Reading a Nanobody Interface on a MoaD/ThiS Family Protein

The surface we are looking at is part greasy helix, part exposed strand edge. The helix offers phenylalanine, leucine, alanine and serine, and ends near a glutamate. Beside it runs a strand of valines and a serine, with acidic residues close by, and a loop closes off one side. A binder here has to cover nonpolar ground while also satisfying a polar edge.

The target is a MoaD/ThiS family protein from Candidatus Cloacimonadota, and the binder is a nanobody. Every structure and every verdict on binding that follows is computed; nothing here has been measured.

Target sequence: MNNRIFKAQRIVITYDRTLQLITDRESEECVVSQNTYFFFILASVLETYPEIKKRFPPGILGFTVNGVPPDDDTLLQDGDIVHFSIPTIGNYLIEGQ

Starting nanobody: EVQLVESGGGLVQAGGSLRLSCAASGSSVSTNVVGWYRQAPGKQRVVVASISSALPPFYSNSVKGRFTISRDNAKNTVYLQMNSLKPEDTAVYYCWLLEGVRREYWGQGTQVTVSS

Predicted complex (target, then binder):
């Protein structure tokens, strides 16, 4: 009954070259309901790959939905591409040398 | 197999409080994203709140300040404390767990009815 109410949506998650050293993959698919927020995918990635949060402080990790920075309440749609990256300019200025 | 069993729903007067429980088995609430959705009659299912170890709890704007999500890892259970209830909070509340990045699970739902 409950599962029949929710349609499955396929979200493509992609990682930059730096994050691929941790994830061992360029991309993966997440099957979620049509009402799933970006924030839930972010939390799930950090839970799945705990080395990301160990190596990179919060605020260093960059992310976009279909190339656009998301808000907390960004709803994901079938076929959306969620891209994660480590921005080099921010890291360079914060970390120095 | 992951199973989620909601409890604690019922009939309550406006201004009242109710606490929902979601007991999980087959997967851990301490290492996965767990949350609550609700569906009012004739409306789409919408998020209420979520909890994880990686990020602060999330609340929809309609429940911020009134609802609190929490978990008890030893009981493998997530709670939704609902205070200052309004008739528009009337819905079936569903527990939801996202295991890793790929696999989601849903409970069967518990009815919350708020009378004026």
């Amino acid at each position: 009954m409950n599962n029949r109410i929710f349609k499955a949506q396929r979200i493509v998650i992609t990682y930059d070259r730096t994050l691929q050293l941790i994830t061992d993959r360029e991309s993966e698919e997440c099957v979620v309901s049509q009402n799933t927020y970006f924030f839930f995918i972010l939390a799930s990635v950090l839970e799945t790959y705990p080395e990301i949060k160990k190596r990179f402080p919060p605020g260093i990790l960059g992310f976009t939905v279909n190339g656009v920075p998301p808000d907390d309440d960004t709803l994901l749609q079938d076929g959306d591409i969620v891209h994660f990256s480590i921005p080099t300019i921010g890291n360079y200025l914060i970390e120095g040398q | 197999e992951v199973q989620l069993v909601e409890s604690g729903g019922g009939l309550v007067q406006a201004g009242g409080s109710l606490r929902l429980s979601c007991a999980a088995s087959g997967s851990s609430v301490s290492t996965n994203v767990v949350g609550w959705y609700r569906q009012a009659p004739g409306k789409q299912r919408v998020v209420v709140a979520s909890i994880s170890s990686a990020l602060p709890p999330f609340y929809s704007n309609s429940v911020k300040g009134r609802f609190t999500i929490s978990r008890d890892n030893a009981k493998n259970t997530v709670y939704l404390q609902m205070n200052s209830l309004k008739p528009e909070d009337t819905a079936v509340y569903y527990c939801w767990l996202l295991e890793g990045v790929r696999r989601e699970y849903w409970g069967q739902g518990t009815q919350v009815t708020v009378s004026s």

Nanobody residues are numbered straight along the chain, not by an antibody scheme. In the starting model, CDR2 and Trp96 lie over the target's helix around Phe40, CDR3 runs along the strand from Val31 to Ser33, and framework residues Tyr37, Arg45 and Val47 reach the loop and the helix start. This is our first parent sequence.

We begin in CDR3. Due to p.Arg102Tyr, the interaction is predicted to be undermined. The parent's Arg102 pairs backbone to backbone with the target's Val31. In the variant that pairing is gone, and Tyr102 rests against the target's Cys30 instead. A likely reason is charge: the target has Glu28 and Glu29 here, and tyrosine gives up arginine's positive charge. The parent keeps Arg102.

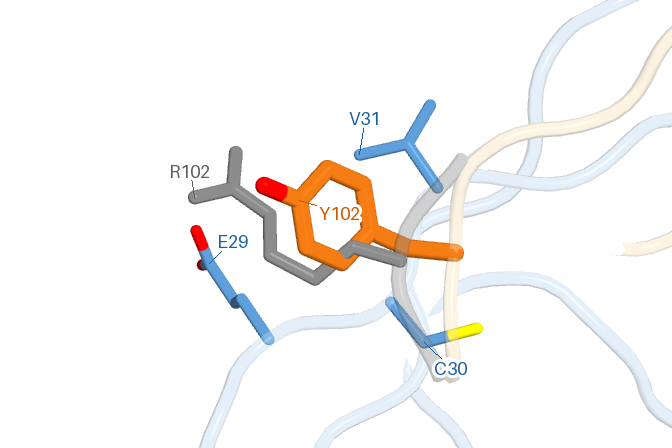
p.Arg102Tyr, with the old side chain in gray, the new one in orange, and the target's Glu29, Cys30 and Val31 in blue. Here and below, any dashes link polar atoms that lie close in one sampled model; some don't hold up in repeat predictions, and the text doesn't count them.

Two positions along, the p.Glu104Ala variant has been scored against the parent sequence. Its predicted binding is judged equivalent. Glu104 lies against the target's Val32 and Ser33, and its side chain hydrogen-bonds to the backbone of Ser33. Alanine loses that bond but stays against Val32, and its backbone now pairs with Val31. Perhaps the new pairing offsets the lost one. The parent keeps Glu104.

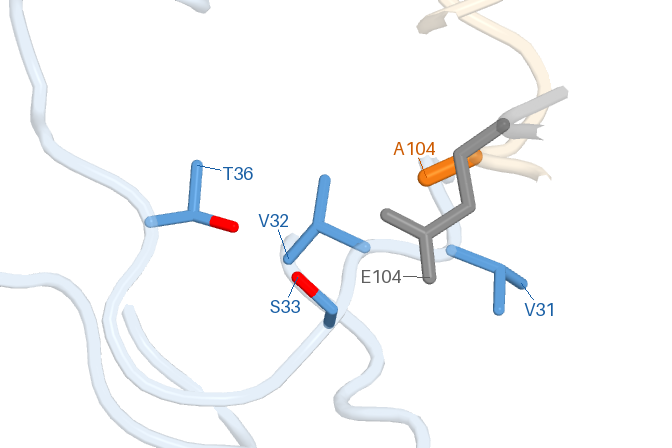
p.Glu104Ala beside the target's Val31, Val32, Ser33 and Thr36.

Now to CDR2. In comparison to the parent sequence, the binder carrying p.Ser52Lys shows a large predicted loss of affinity for the target. Ser52 is a small residue sitting against the target's Glu47. The model finds no placement for Lys52 that it can trust, so the contacts don't explain the drop. On charge alone, we might even expect lysine to suit a glutamate. Lysine's much greater bulk may be the trouble, but that is only a guess. Ser52 stays.

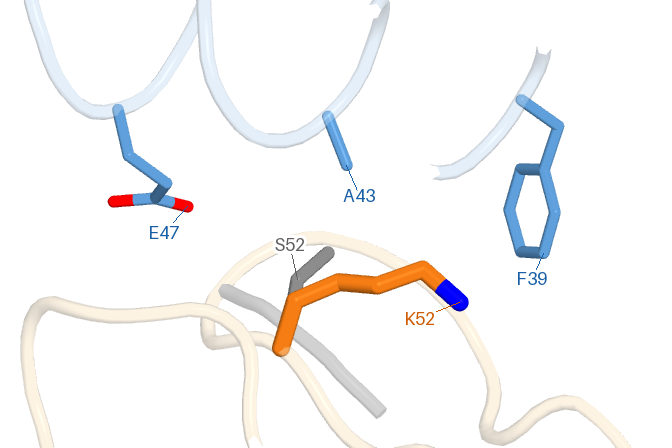
p.Ser52Lys near the target's Phe39, Ala43 and Glu47.

Back to position 102, with a different replacement. The p.Arg102Lys variant probably binds as strongly as the parent, according to the prediction. Lys102 also loses the backbone pairing with Val31, and makes only marginal contact with the target's Glu29 and Val31. So losing that pairing can't by itself account for the tyrosine result. What lysine retains, and tyrosine doesn't, is the positive charge, which fits an acidic neighborhood. The parent still carries Arg102.

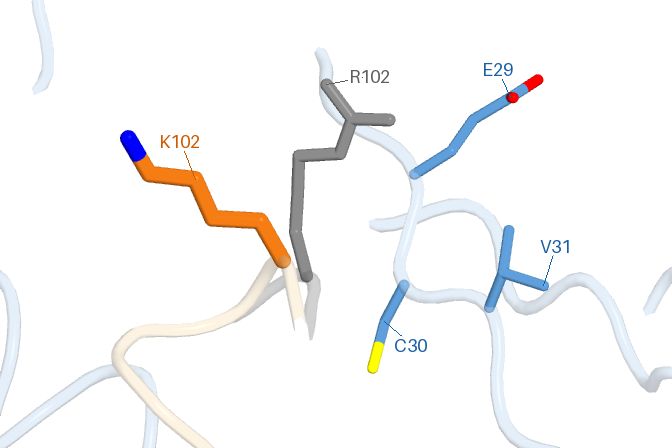
p.Arg102Lys beside the target's Glu29, Cys30 and Val31.

In CDR1 we meet Val33, facing the helix. p.Val33Met on the binder: predicted binding down vs. the parent sequence. Valine nestles against the target's Ala43 and Ser44. Methionine keeps Ala43 but leaves Ser44 for Phe40, and its backbone gains a hydrogen bond to Glu47. Elsewhere, Val101 loses its backbone bond to Ser44. The longer side chain is probably a poorer fit in this spot. Val33 remains.

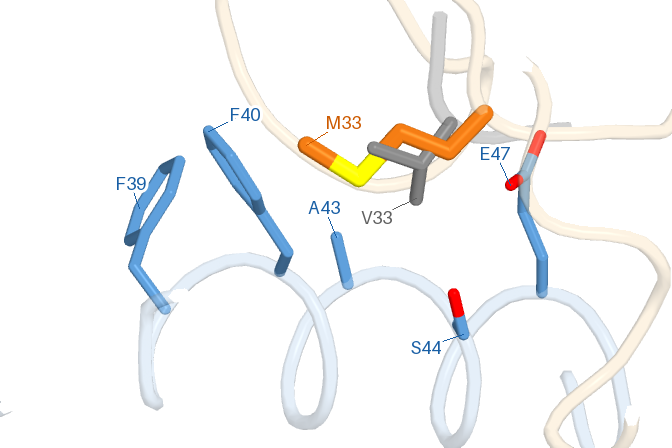
p.Val33Met near the target's Phe39, Phe40, Ala43, Ser44 and Glu47.

At the start of CDR2, due to p.Ser50Asn, the interaction is undermined, again as a prediction. Ser50 sits against the target's Phe40, and so does Asn50, so the list of contacts at this position doesn't change. The binder's Trp106 even picks up a hydrogen bond to Ser33. The plausible objection is polarity: asparagine sets a larger polar group against an aromatic ring. The parent keeps Ser50.

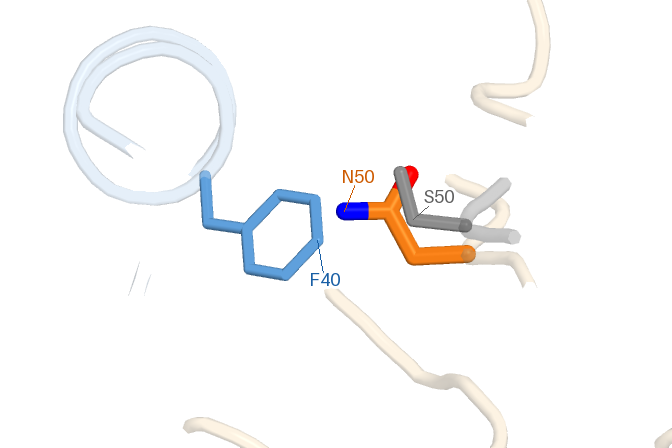
p.Ser50Asn against the target's Phe40.

The p.Gly100Lys variant has been scored against the parent sequence. Its predicted binding is judged better. Gly100, in CDR3, has no side chain to offer, and its contact is a backbone hydrogen bond to the target's Ser44. In this model the bond is absent, but Lys100 now lies along Thr48. Nearby, Arg102 forms a salt bridge with the target's Glu28. The simplest reading is that a long side chain covers surface that glycine leaves bare. This mutation is carried forward, and the parent sequence now has Lys100.

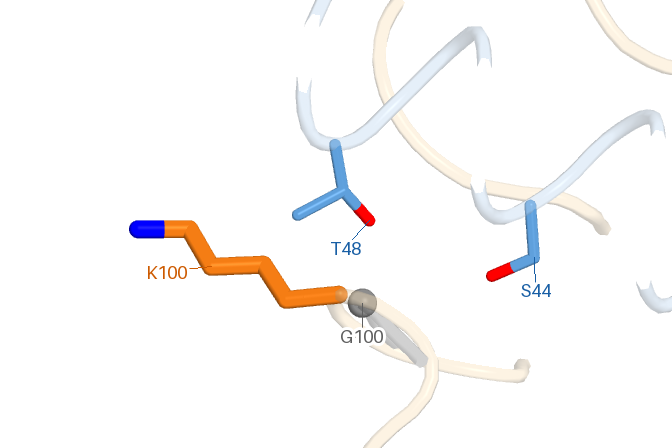
p.Gly100Lys beside the target's Ser44 and Thr48.

In comparison to this new parent, the binder carrying p.Glu104Asp shows a predicted gain in affinity for the target. Both acids lie against Val32 and hydrogen-bond through the side chain to Ser33, to its backbone and to the residue's own side chain. Aspartate adds a backbone pairing with Val31. Around it, the backbones of Asn32 and Val33 gain bonds to Glu47, while Ala54 loses one. The shorter acid probably suits this close approach to the strand better. Asp104 joins Lys100 in the parent sequence.

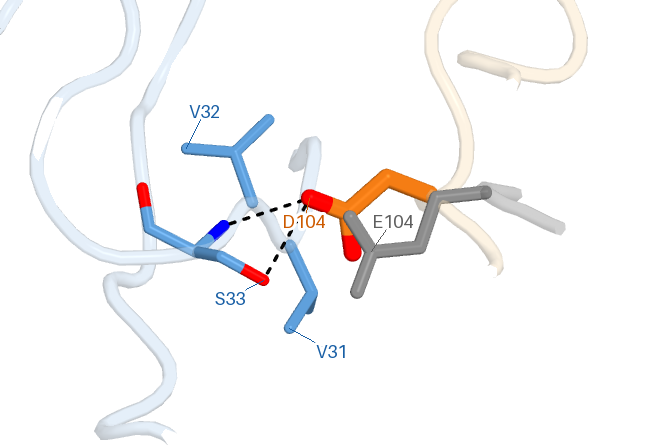
p.Glu104Asp with the target's Val31, Val32 and Ser33.

The p.Val101Pro variant probably binds as strongly as the parent, on the model's account. Val101 is well buried, touching the target's Ile13, Glu28, Ser44 and Val45, with a backbone hydrogen bond to Ser44. Proline gives up that bond and the contact with Glu28, but keeps the rest and adds Thr48. Both side chains are compact and nonpolar, which may be what this pocket mainly asks for. The parent keeps Val101.

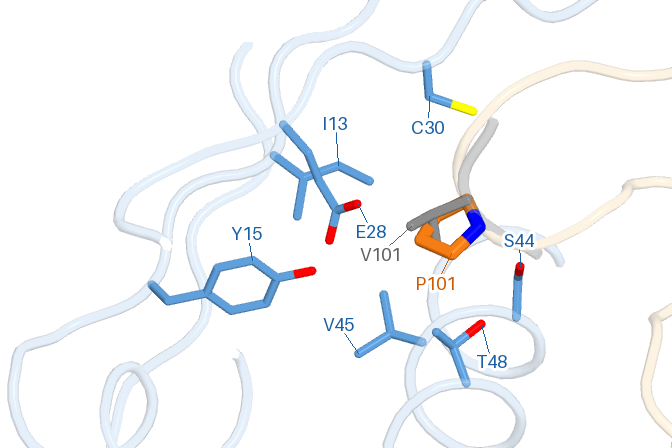
p.Val101Pro among the target's Ile13, Tyr15, Glu28, Cys30, Ser44, Val45 and Thr48.

p.Leu55Ile on the binder: predicted binding flat vs. the parent sequence. Leu55 is the CDR2 residue lying over the helix, against the target's Leu42 and Ala43. Isoleucine keeps Ala43 and lets go of Leu42, and the backbone bonds from Asn32 and Val33 to Glu47 disappear from the model. Still, one greasy side chain replaces another of the same size, and that may be enough. Leu55 stays.

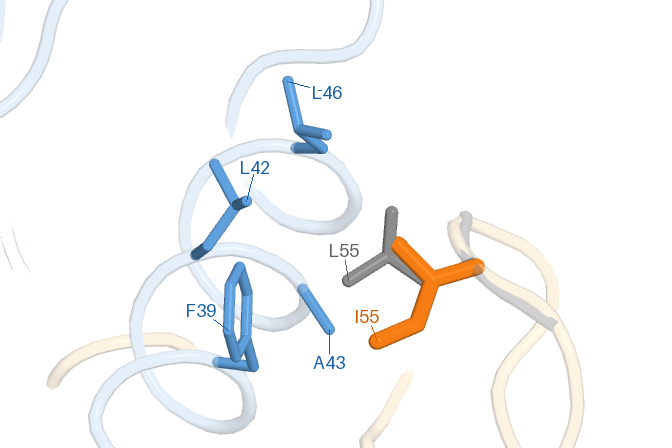
p.Leu55Ile near the target's Phe39, Leu42, Ala43 and Leu46.

Due to p.Arg103Lys, the interaction is undisturbed, as far as the prediction goes. Arg103 rests against the target's Val31, and Lys103 does the same. Both are long and positively charged, so an even result is easy to accept. The parent keeps Arg103.

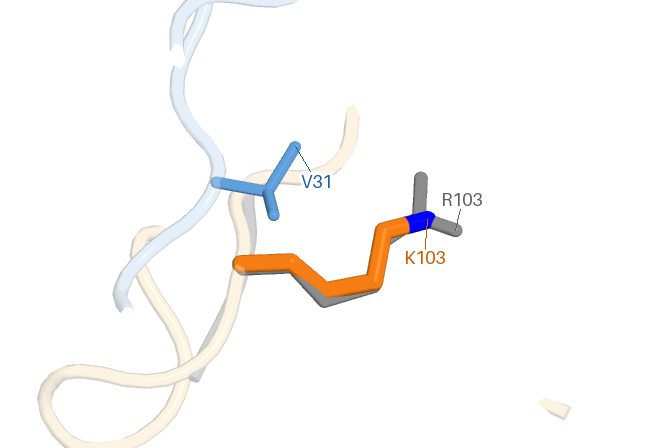
p.Arg103Lys beside the target's Val31.

We return to position 50. The p.Ser50Val variant has been scored against the parent sequence. Its predicted binding is judged better. The partner is still Phe40, as it was for serine and asparagine. What differs is the character of the side chain: valine is nonpolar, and that likely suits an aromatic ring better than a hydroxyl or an amide does. Val50 is carried forward, alongside Lys100 and Asp104.

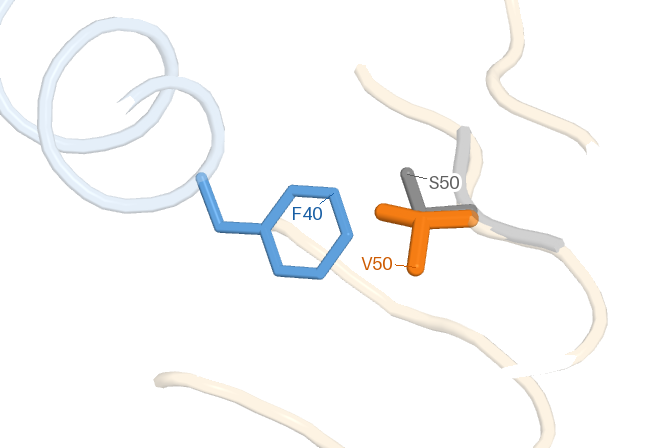
p.Ser50Val against the target's Phe40.

In comparison to that parent, the binder carrying p.Val33Glu shows a predicted loss of affinity for the target. Val33 touches Ala43 and Ser44, and its backbone bonds to Glu47. Glu33 keeps the backbone bond but turns to Phe40, and its negative charge sits close to that of Glu47. Like charges repel, which is a fair reason for the loss. Methionine, with no charge, also falls short here, so size may matter too. Val33 stays.

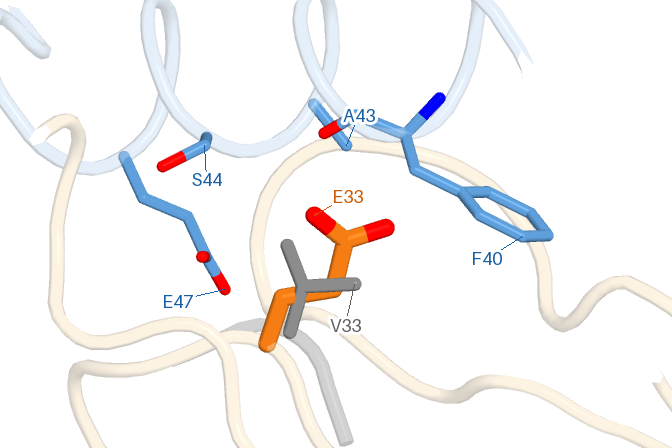
p.Val33Glu near the target's Phe40, Ala43, Ser44 and Glu47.

The p.Asp104Ser variant probably binds far less strongly, by the model's estimate. Ser104 keeps the backbone pairing with Val31 and a side-chain bond to the backbone of Ser33. It loses the contact with Val32 and the bond to Ser33's own side chain. Serine is also uncharged, and less able to hold this polar edge. Even so, alanine matched the original glutamate here, so the contacts don't fully explain so large a drop. The parent keeps Asp104.

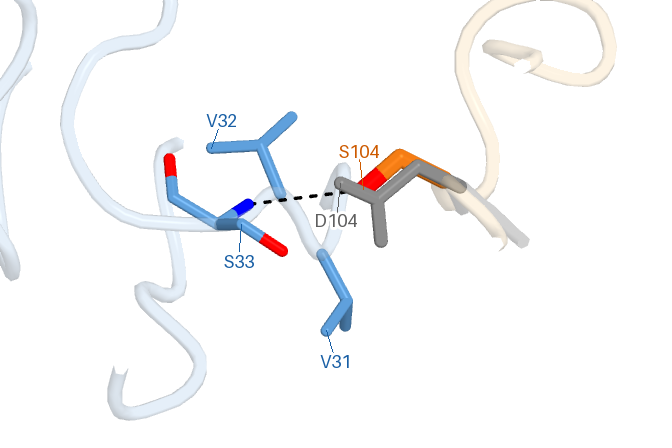
p.Asp104Ser with the target's Val31, Val32 and Ser33.

Over in CDR1, p.Asn32Arg on the binder: predicted binding flat vs. the parent sequence. Asn32 sits at the fringe, grazing the target's Glu47, and Arg32 does no more. Opposite charges could attract, but the model shows no salt bridge. Asn32 remains.

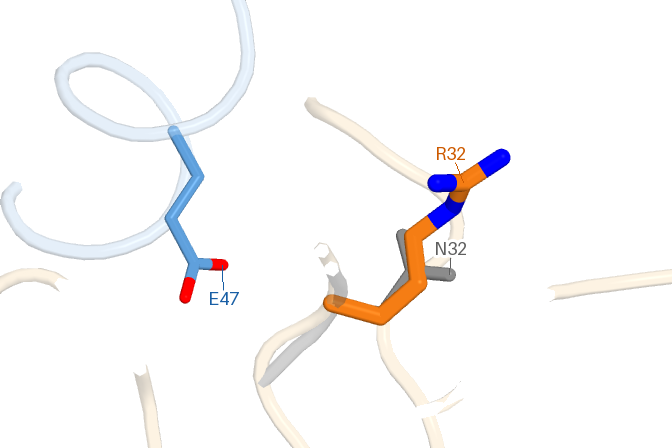
p.Asn32Arg near the target's Glu47.

Due to p.Thr31Val, its neighbor, the interaction is undisturbed, again as predicted. Threonine and valine are both only just within reach of Glu47. With so little contact at stake, swapping a polar side chain for a nonpolar one of similar size probably has little to act on. Thr31 stays.

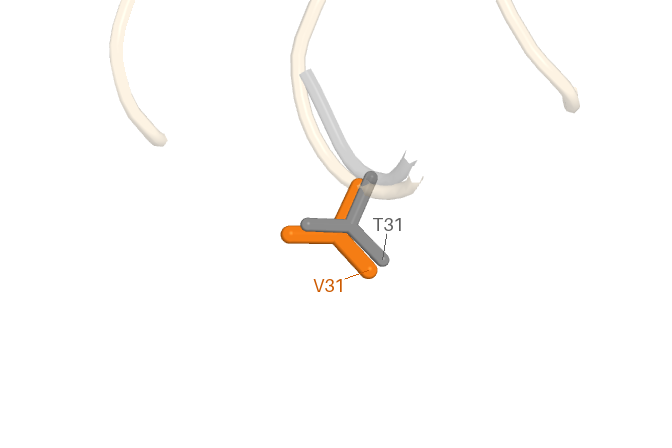
p.Thr31Val, where no target residue is close enough to be drawn.

That leaves the parent carrying p.Ser50Val, p.Gly100Lys and p.Glu104Asp as the overall best, with predicted binding far stronger than that of the starting nanobody.

Final nanobody: EVQLVESGGGLVQAGGSLRLSCAASGSSVSTNVVGWYRQAPGKQRVVVAVISSALPPFYSNSVKGRFTISRDNAKNTVYLQMNSLKPEDTAVYYCWLLEKVRRDYWGQGTQVTVSS

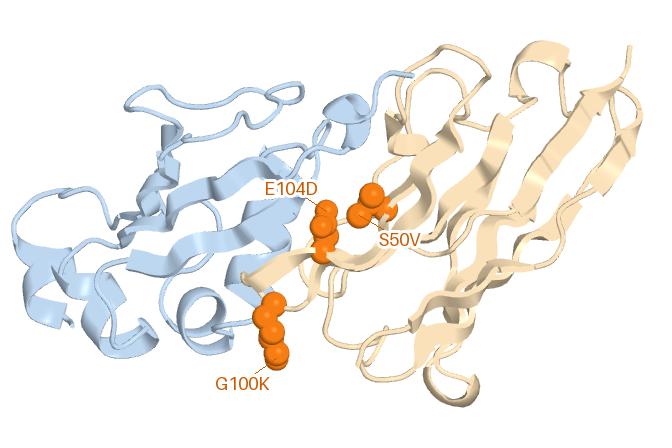
The whole final complex, target in pale blue and binder in pale orange, with the side chains that differ from the start as orange spheres.

So what does this target want from a binder? Over the helix, the predictions favor nonpolar side chains. Position 50 faces Phe40 and does best with valine, while asparagine does worse than serine. Position 33 favors valine over longer methionine or charged glutamate. Position 55 accepts leucine or isoleucine, and position 101 valine or proline.

Along the strand, the predictions favor aspartate at 104, against Val32 and Ser33. Glutamate and alanine look interchangeable there, so a negative charge alone isn't the whole story. At 102, a positive charge appears to matter more than any one contact. At 103, arginine and lysine serve equally well. At 100, lysine beats glycine, reaching toward Thr48.

What to avoid, on this evidence, is extra polarity against Phe40, a negative charge at 33 near Glu47, and lysine at 52, though the reason for that last one stays open. Positions 31 and 32 look tolerant and offer little. Phe58, Trp96 and Val47 also cover the helix side in the final model, but no variant tests them, so their importance is presumed rather than shown.